# Fitting a nanobody to an ABM domain-containing protein

The site on this ABM domain-containing protein poses a mixed chemical problem. Nonpolar patches sit between charged side chains, so a binder has to cover the greasy surface without leaving nearby charges unpartnered. The structures and binding effects below all come from computation, and none has been measured.

Target sequence: MEASNVVRFRVKAGHEDEFIRLHEDARTEEWPGLRSAYLVRTGERTFCFVGEWDSMEALASGRPAMIAELDRFRGILEDLGGGLGVTDPVSGEIVLRLRSRAGQDMRAMA

Starting nanobody: QVQLVESGGGLVQPGRSLRLSCAASGYTISRAFIAWYRQAPGKQRELVASINPDGSTYYADSVKGRFTISRDNGKNTVYLQMNSLKPEDTAVYYCNVPGKDYWGQGTQVTVSS

Backbone model:
Amino acid sequence: MEASNVVRFRVKAGHEDEFIRLHEDARTEEWPGLRSAYLVRTGERTFCFVGEWDSMEALASGRPAMIAELDRFRGILEDLGGGLGVTDPVSGEIVLRLRSRAGQDMRAMA
Amino acid sequence: QVQLVESGGGLVQPGRSLRLSCAASGYTISRAFIAWYRQAPGKQRELVASINPDGSTYYADSVKGRFTISRDNGKNTVYLQMNSLKPEDTAVYYCNVPGKDYWGQGTQVTVSS
Repeated sequence: MEASNVVRFRVKAGHEDEFIRLHEDARTEEWPGLRSAYLVRTGERTFCFVGEWDSMEALASGRPAMIAELDRFRGILEDLGGGLGVTDPVSGEIVLRLRSRAGQDMRAMA
Repeated sequence: QVQLVESGGGLVQPGRSLRLSCAASGYTISRAFIAWYRQAPGKQRELVASINPDGSTYYADSVKGRFTISRDNGKNTVYLQMNSLKPEDTAVYYCNVPGKDYWGQGTQVTVSS
């Protein structure tokens, strides 16, 4: 069962390009079981990391590397409030893949 | 705020057993994914065992057959039973959950004659 993780961030003013560059420099291609990942800008200084993994076990195996990368840039993040600290992570099994134009093309090519 | 406290480590001889505990507060473990990790000196932190919400488990090849992860919902605690300990199992052991982006203090396990 594939899995996904999503992490929300708010970046300190003036550090947005640095934040993007730090993600670009991460060696995410070396994370076993990571199927895809991207960084989404959700507002002026707000972002979401979105990762897709082969399984919850693959995601769990990747957590040390993800936290090590987070440790490198905690200093440019703002507290999100509400007791969250500087990150708001959620994750779980992908229980349903909804149909999309891209998914249709992939099935047709198979 | 999620708090996880590791305990139960110690110095033991090869072949002996230890049981580690991961006590949770501010978080209900009964339907959670929880994992044990370890970090040996000079090595990267690695996944050792995990337990899914449905109770199914995973073990790294190096510990399969010797370690058992379990959950006690009444105590809000996850355990790692470590049998037939080897010097290669020497490490600081940590528990963690997907909603926690920090490591705790961990608990030291040392297997040496």

Numbering runs sequentially along each chain, not by an antibody scheme. The nanobody's framework holds a helical stretch of the target: binder Y37, R45, L47 and W103 together cover target A60, S61, P64 and I67. CDR2 sits by target E57, while CDR3 reaches target R63, R74 and the strand around P89. Each trial modifies the best design so far and is compared with it.

## Trial 1: F33R, N96Q, P98R, Y102V

Binder F33 in CDR1 rests on target M56 and A60. In CDR3, the P98 backbone hydrogen-bonds to target R63, while N96 and Y102 graze target I67 and R74, respectively.

Due to these substitutions, the predicted interaction is badly undermined, and no reliable pose emerges. One arginine on a nonpolar patch and another beside target R63 are plausible liabilities.

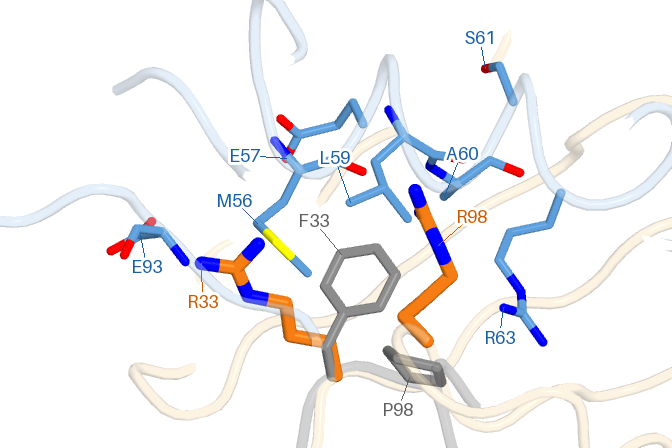
Binder F33R and P98R are overlaid on the earlier pose near target M56, A60 and R63, with old side chains gray, new ones orange and target residues blue. Dashes in these pictures mark polar contacts in a single prediction; the discussion ignores those that don't recur across predictions.

## Trial 2: A32V, Y58W, P98E

Binder A32 has no lasting contact, Y58 lies against target E57, and P98 offers its backbone to target R63.

This combination is expected to weaken the complex greatly. The binder has no dependable placement, and the original contacts do not explain why.

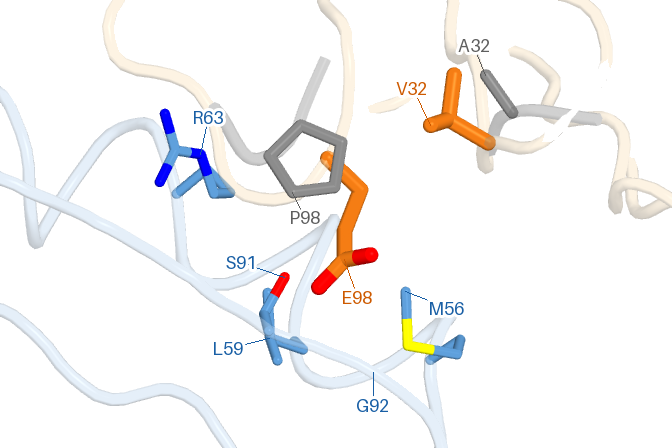
Binder P98E and A32V are overlaid on the earlier pose near target M56, R63 and S91.

## Trial 3: S50R, N52Y, K100I, D101N

Binder S50 brushes target E57, N52 hydrogen-bonds to it, and the K100 backbone bonds to target R63. Binder D101 forms a salt bridge with target R63, hydrogen-bonds to R74 and T87, and lies against L70 and P89.

If the binder takes these substitutions, the complex should form far less readily. Its predicted geometry becomes uncertain. Asparagine keeps aspartate's shape without its charge, which may matter between two target arginines.

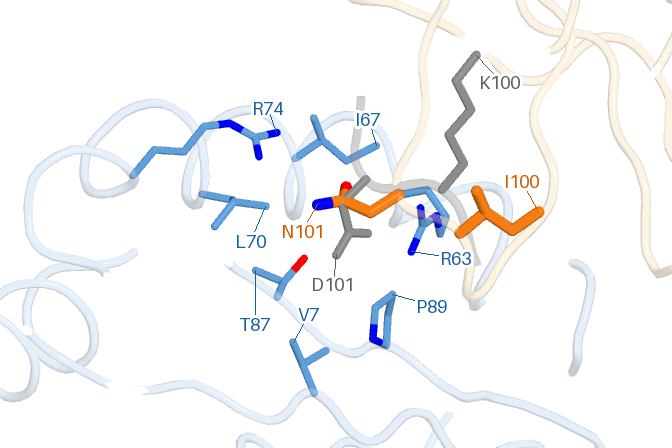
Binder D101N and K100I are overlaid on the earlier pose near target R63, R74 and T87.

## Trial 4: Y58A, V97W, D101K

Binder Y58 covers target E57, V97 skims target R63, and D101 pairs with that arginine.

With these in place, predicted binding falls sharply and no convincing pose remains. Lysine likely brings repulsion where aspartate supplied attraction, though the lost ring at 58 or added bulk at 97 could contribute.

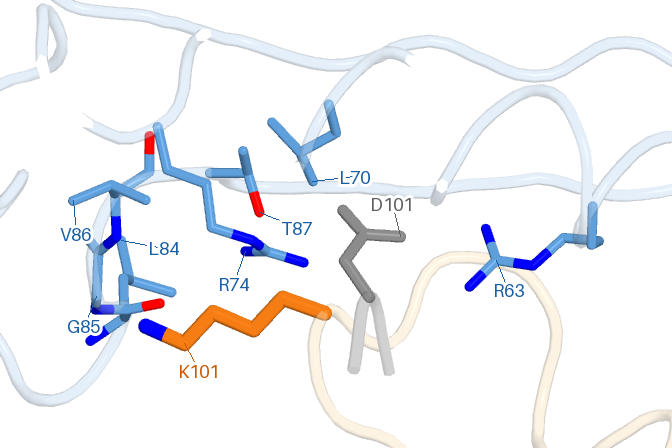
Binder D101K is overlaid on the earlier pose near target R63, L70 and R74.

## Trial 5: S50D, Y58E, G99R

Binder S50 and Y58 both border target E57, and G99 just reaches target P89.

The computed outcome is a strongly destabilized complex with no settled pose. Two new carboxylates near target E57 probably repel it, and arginine may be a poor fit at 99.

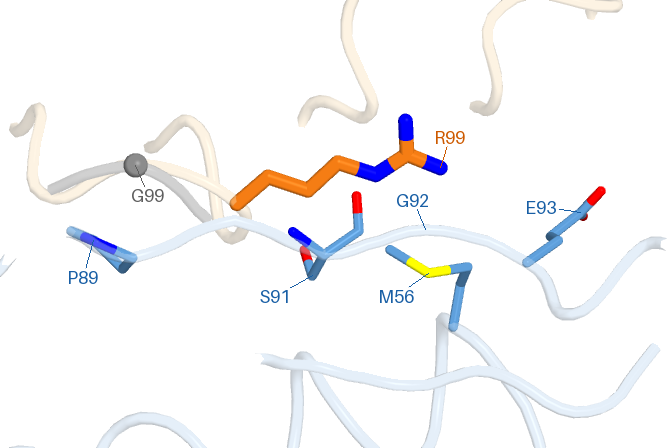
Binder G99R is shown with target M56, P89, S91 and E93.

## Trial 6: F33Y, S50N, Y58L

Binder F33 covers target M56 and A60, while S50 lightly meets target E57 and Y58 rests against it.

Due to this set, the modelled interaction is undermined. Binder Y33 keeps the packing and adds a hydrogen bond to the target M56 backbone. Binder N50 still only grazes target E57, and L58 still leans on it. The contacts don't explain the decline, although leucine offers less flat surface than tyrosine.

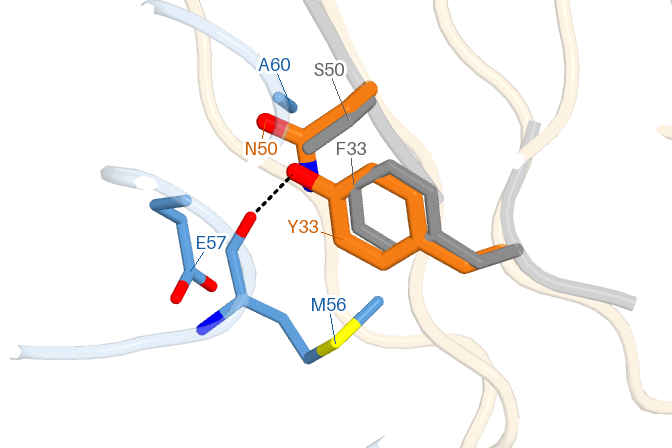
Binder F33Y and S50N are shown with target M56, E57 and A60.

## Trial 7: F33L, N52D, D101F

Binder F33 sits on target M56 and A60, N52 bonds to target E57, and D101 bridges to target R63.

These substitutions are expected to leave a much weaker complex, and no pose can be trusted. Charge may be at fault twice: an acid now faces target E57, while target R63 loses its acidic partner.

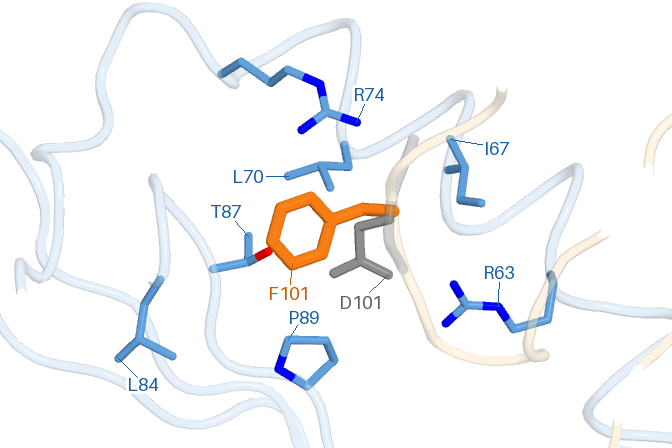
Binder D101F is overlaid on the earlier pose near target R63, L70 and R74.

## Trial 8: F33L, S50V, D101L

Binder F33 contacts target M56 and A60, and S50 sits at the edge of target E57. Binder D101 touches both polar groups and the target's nonpolar L70 and P89.

If the binder changes this way, the complex is predicted to form much less readily, with no clear orientation. Leucine at 101 might suit those nonpolar neighbours, but it cannot replace the salt bridge or side-chain hydrogen bonding.

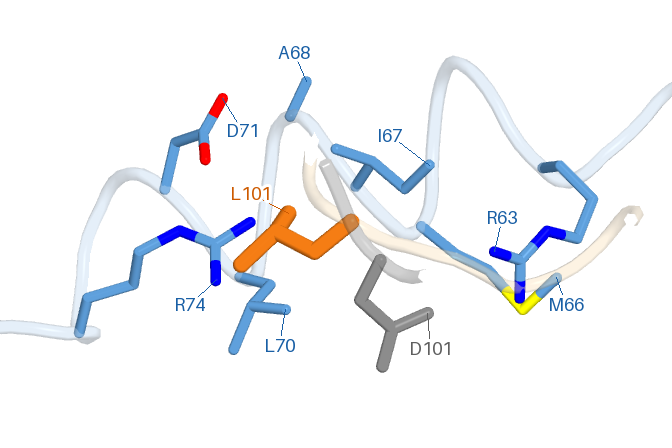
Binder D101L is overlaid on the earlier pose near target R63, I67, L70 and R74.

## Trial 9: F33I, P98W, D101Y

Binder F33 lies over target M56 and A60. Both P98 and D101 engage target R63, through backbone and side chain, respectively.

With this trio in place, computed binding drops steeply and the placement is unreliable. Tyrosine can hydrogen-bond but lacks aspartate's charge, and two large rings may crowd CDR3.

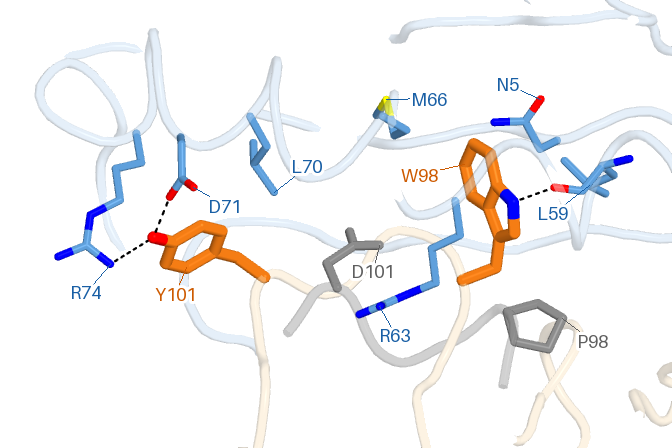
Binder D101Y and P98W are shown with target L59, R63, L70 and R74.

## Trial 10: Y58W, P98E, Y102H

Binder Y58 rests on target E57, the P98 backbone bonds to target R63, and Y102 has only glancing contact with target R74.

The predicted outcome is a stabilized complex, and this becomes the best design so far. Binder W58 stays against target E57, E98 touches and hydrogen-bonds to target S91, and H102 grazes target I67 and R74. Binder D101 switches its salt bridge from target R63 to R74. The hydrogen bonds from binder N52 to target E57 and binder K100 to target R63 disappear.

The new link to the strand may help. Yet trial 2 also contained Y58W and P98E, with A32V instead of Y102H, so their value evidently depends on context.

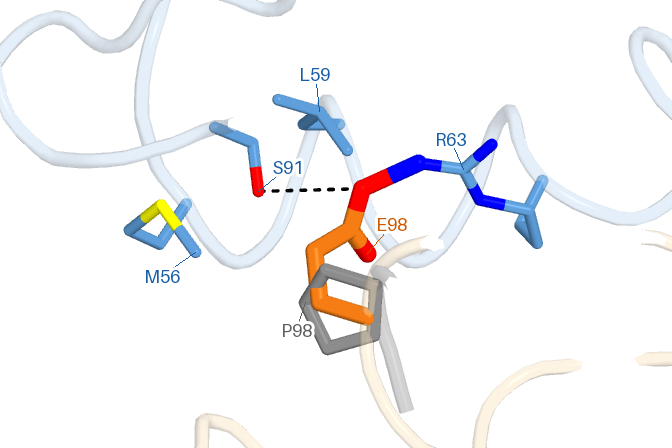
Binder P98E is shown with target M56, L59, R63 and S91.

## Trial 11: S50Y, P53V, G99F, K100F

Binder S50 skims target E57, and P53 has no regular partner. Binder G99 brushes target R63 and P89, and K100 brushes target R63 and I67.

Due to these substitutions, the predicted interaction is reinforced, and they are carried forward. Binder Y50 covers target M56 and E57, while F99 nestles against target M56, L59, A60, R63 and S91. The backbones of binder F99 and F100 both bond to target R63, and V53 stays clear of the target.

Binder W58 and N52 gain hydrogen bonds to target E57 and E93, respectively, while binder E98 lets go of target S91 and binder L47 of target E57. Rings replacing tiny side chains probably bury surface that was poorly covered.

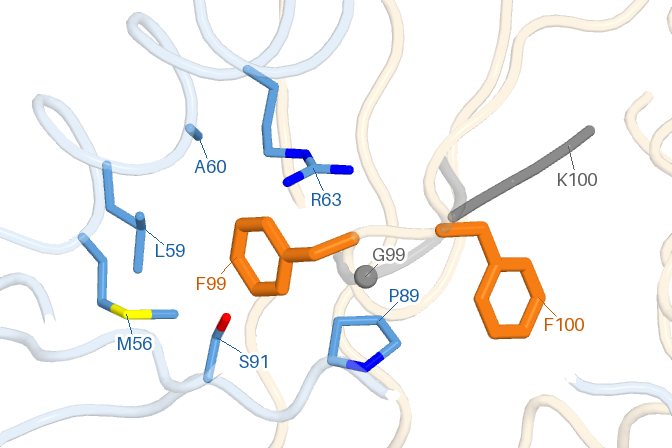
Binder G99F and K100F are shown with target M56, L59, A60, R63 and S91.

## Trial 12: Y50N, N52I, F100V, D101Q

Binder Y50 covers target M56 and E57, N52 bonds to target E93, and the F100 backbone bonds to target R63. Binder D101 holds target R74 and T87 and leans on L70.

The set is expected to weaken the complex severely, leaving no credible pose. Losing both the ring at 50 and the charge at 101 is a likely cause.

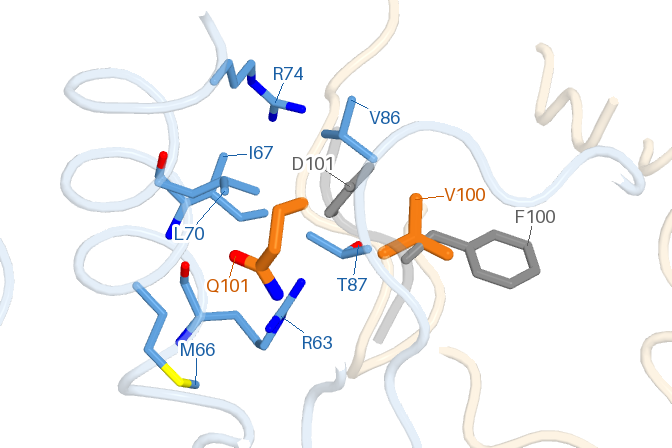
Binder D101Q and F100V are overlaid on the earlier pose near target R63, R74 and T87.

## Trial 13: F33L, Y50S, F99G, F100I

Binder F33, Y50 and F99 all meet target M56. Binder F99 also spreads across target L59, A60, R63 and S91, and the F100 backbone bonds to target R63.

If the binder undergoes these substitutions, the modelled complex forms less readily. Binder L33 still reaches target M56, but S50 and G99 hardly contact anything, and W58 loses its hydrogen bond to target E57. Binder I100 keeps the backbone bond, and N96 gains a hydrogen bond to target R63. The lost aromatic coverage probably outweighs that gain.

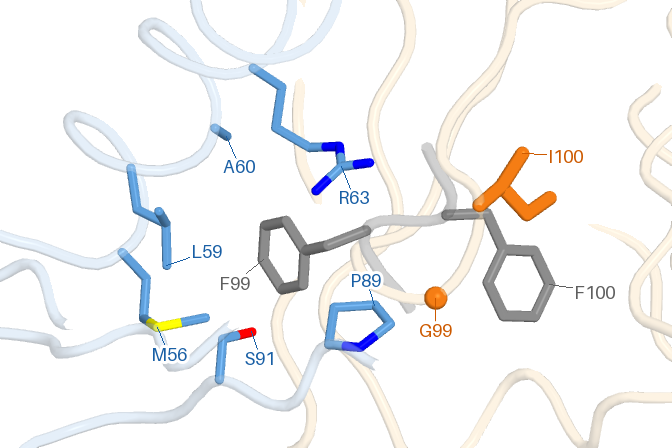
Binder F99G and F100I are shown with target M56, L59, A60 and R63.

## Trial 14: F33N, Y50D, D101I

Binder F33 and Y50 shield target M56, with Y50 also against target E57. Binder D101 pairs with target R74.

With these in place, predicted binding falls heavily and the pose is unresolved. The chemistry looks inverted, with polar groups over a methionine, an acid beside a glutamate and a hydrocarbon facing an arginine.

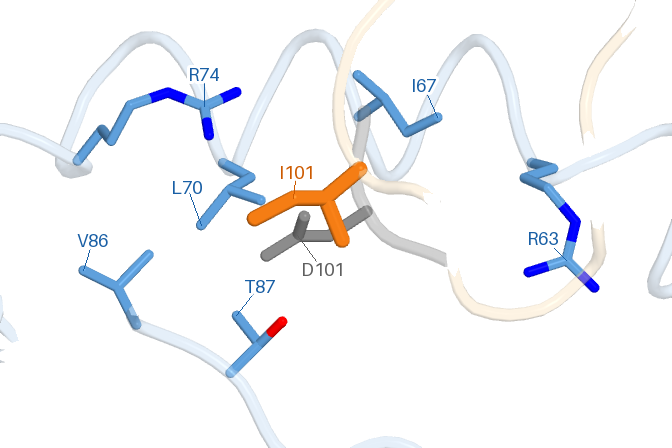
Binder D101I is shown with target R63, L70, R74 and T87.

## Trial 15: Y27Q, A32V, F33L

These all lie in CDR1. Binder Y27 and A32 make no persistent contact, while F33 rests on target M56 and A60.

The computed outcome is a more stable complex, making this the best design so far. Binder Q27 and V32 stay off the target, and L33 only grazes target M56. The gains appear around target R63, where binder Y37 now packs and both N96 and the V97 backbone form hydrogen bonds. Binder N52 loses its bond to target E93, and binder D101 its packing on target T87.

A smaller residue at 33 may let the neighbours settle, but no substitution is isolated. F33L also appears in trials 7, 8 and 13, so it is no guarantee.

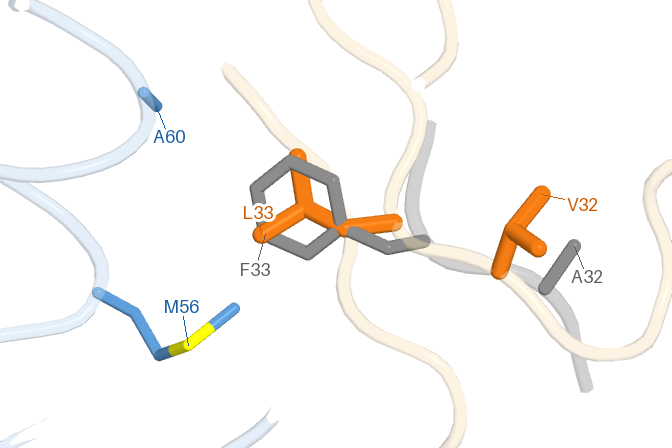
Binder F33L and A32V are shown with target M56 and A60.

## Trial 16: Y50N, W58R, H102D

Binder Y50 now spans target M56, E57 and A60. Binder W58 and H102 lie against and hydrogen-bond to target E57 and R74, respectively.

These substitutions are expected to weaken the complex greatly. Binder R58 does form a salt bridge with target E57, but N50 retains only faint contacts and D102 merely brushes target R63. The binder shifts, with its Q27 meeting target L84 and its R31 engaging target D88 and S91. Meanwhile, binder Y37 and R45 leave target P64, and binder L47 leaves target S61. New salt bridges apparently cannot repay the lost packing.

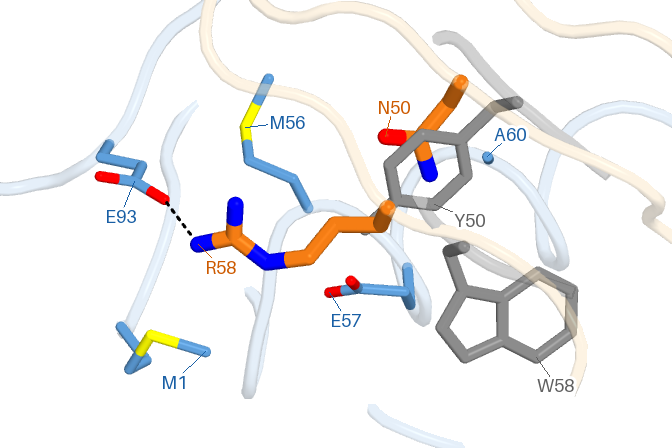
Binder Y50N and W58R are shown with target M56, E57, A60 and E93.

## Trial 17: N52M, W58H, E98W

Binder N52 skims target M56, and W58 holds target E57. Binder E98 lies along target P89 and V90, hydrogen-bonds to both the backbone and side chain of target S91, and bonds through its own backbone to target R63.

If the binder takes these substitutions, the complex should form far less readily. Binder M52 reaches target E93, and W98 adds packing on target N5, L59 and R63 but loses the bond to the S91 backbone. Binder H58 has no lasting contact. The loss of the grip on target E57 and of the charge at 98 may outweigh the added surface.

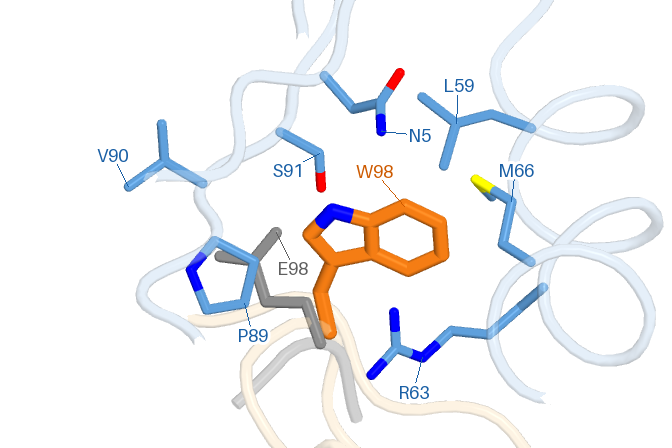
Binder E98W is shown with target N5, L59, R63, P89 and S91.

## What the predictions favor at this site

The best design overall comes from trial 15 and retains the substitutions of trials 10 and 11. It is predicted to bind far better than the start, with a confidently modelled interface.

Final nanobody: QVQLVESGGGLVQPGRSLRLSCAASGQTISRVLIAWYRQAPGKQRELVAYINVDGSTWYADSVKGRFTISRDNGKNTVYLQMNSLKPEDTAVYYCNVEFFDHWGQGTQVTVSS

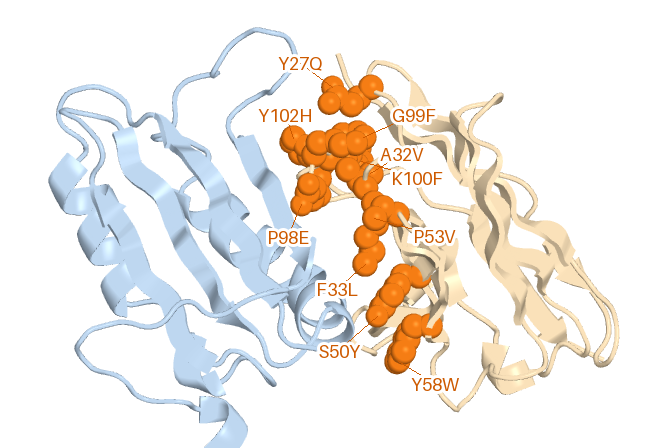
The final complex shows the target in pale blue, the binder in pale orange and side chains that differ from the start as orange spheres.

The predictions favor a framework that covers the target's helical surface, using binder Y37, R45, L47 and W103, none of which was varied. Around target M56, E57 and A60, they favor large aromatics that can also hydrogen-bond, namely binder Y50 and W58. Binder F99 arrives in a favorable set but is not among the final model's main contacts, so its role is less certain. Position 33 can be leucine in this setting.

Target R63 is best served by hydrogen bonds from binder N96 and the backbones of V97, E98 and F100. Glutamate at binder 98 also ties into the target strand at S91, while binder D101 and H102 hold target R74. Every variant replacing D101 is predicted to bind far worse, although each carries other substitutions too.

The predictions argue against removing that aspartate, placing acids beside target E57, adding positive charge near target R63, or trading the rings at binder 50 and 58 for smaller side chains.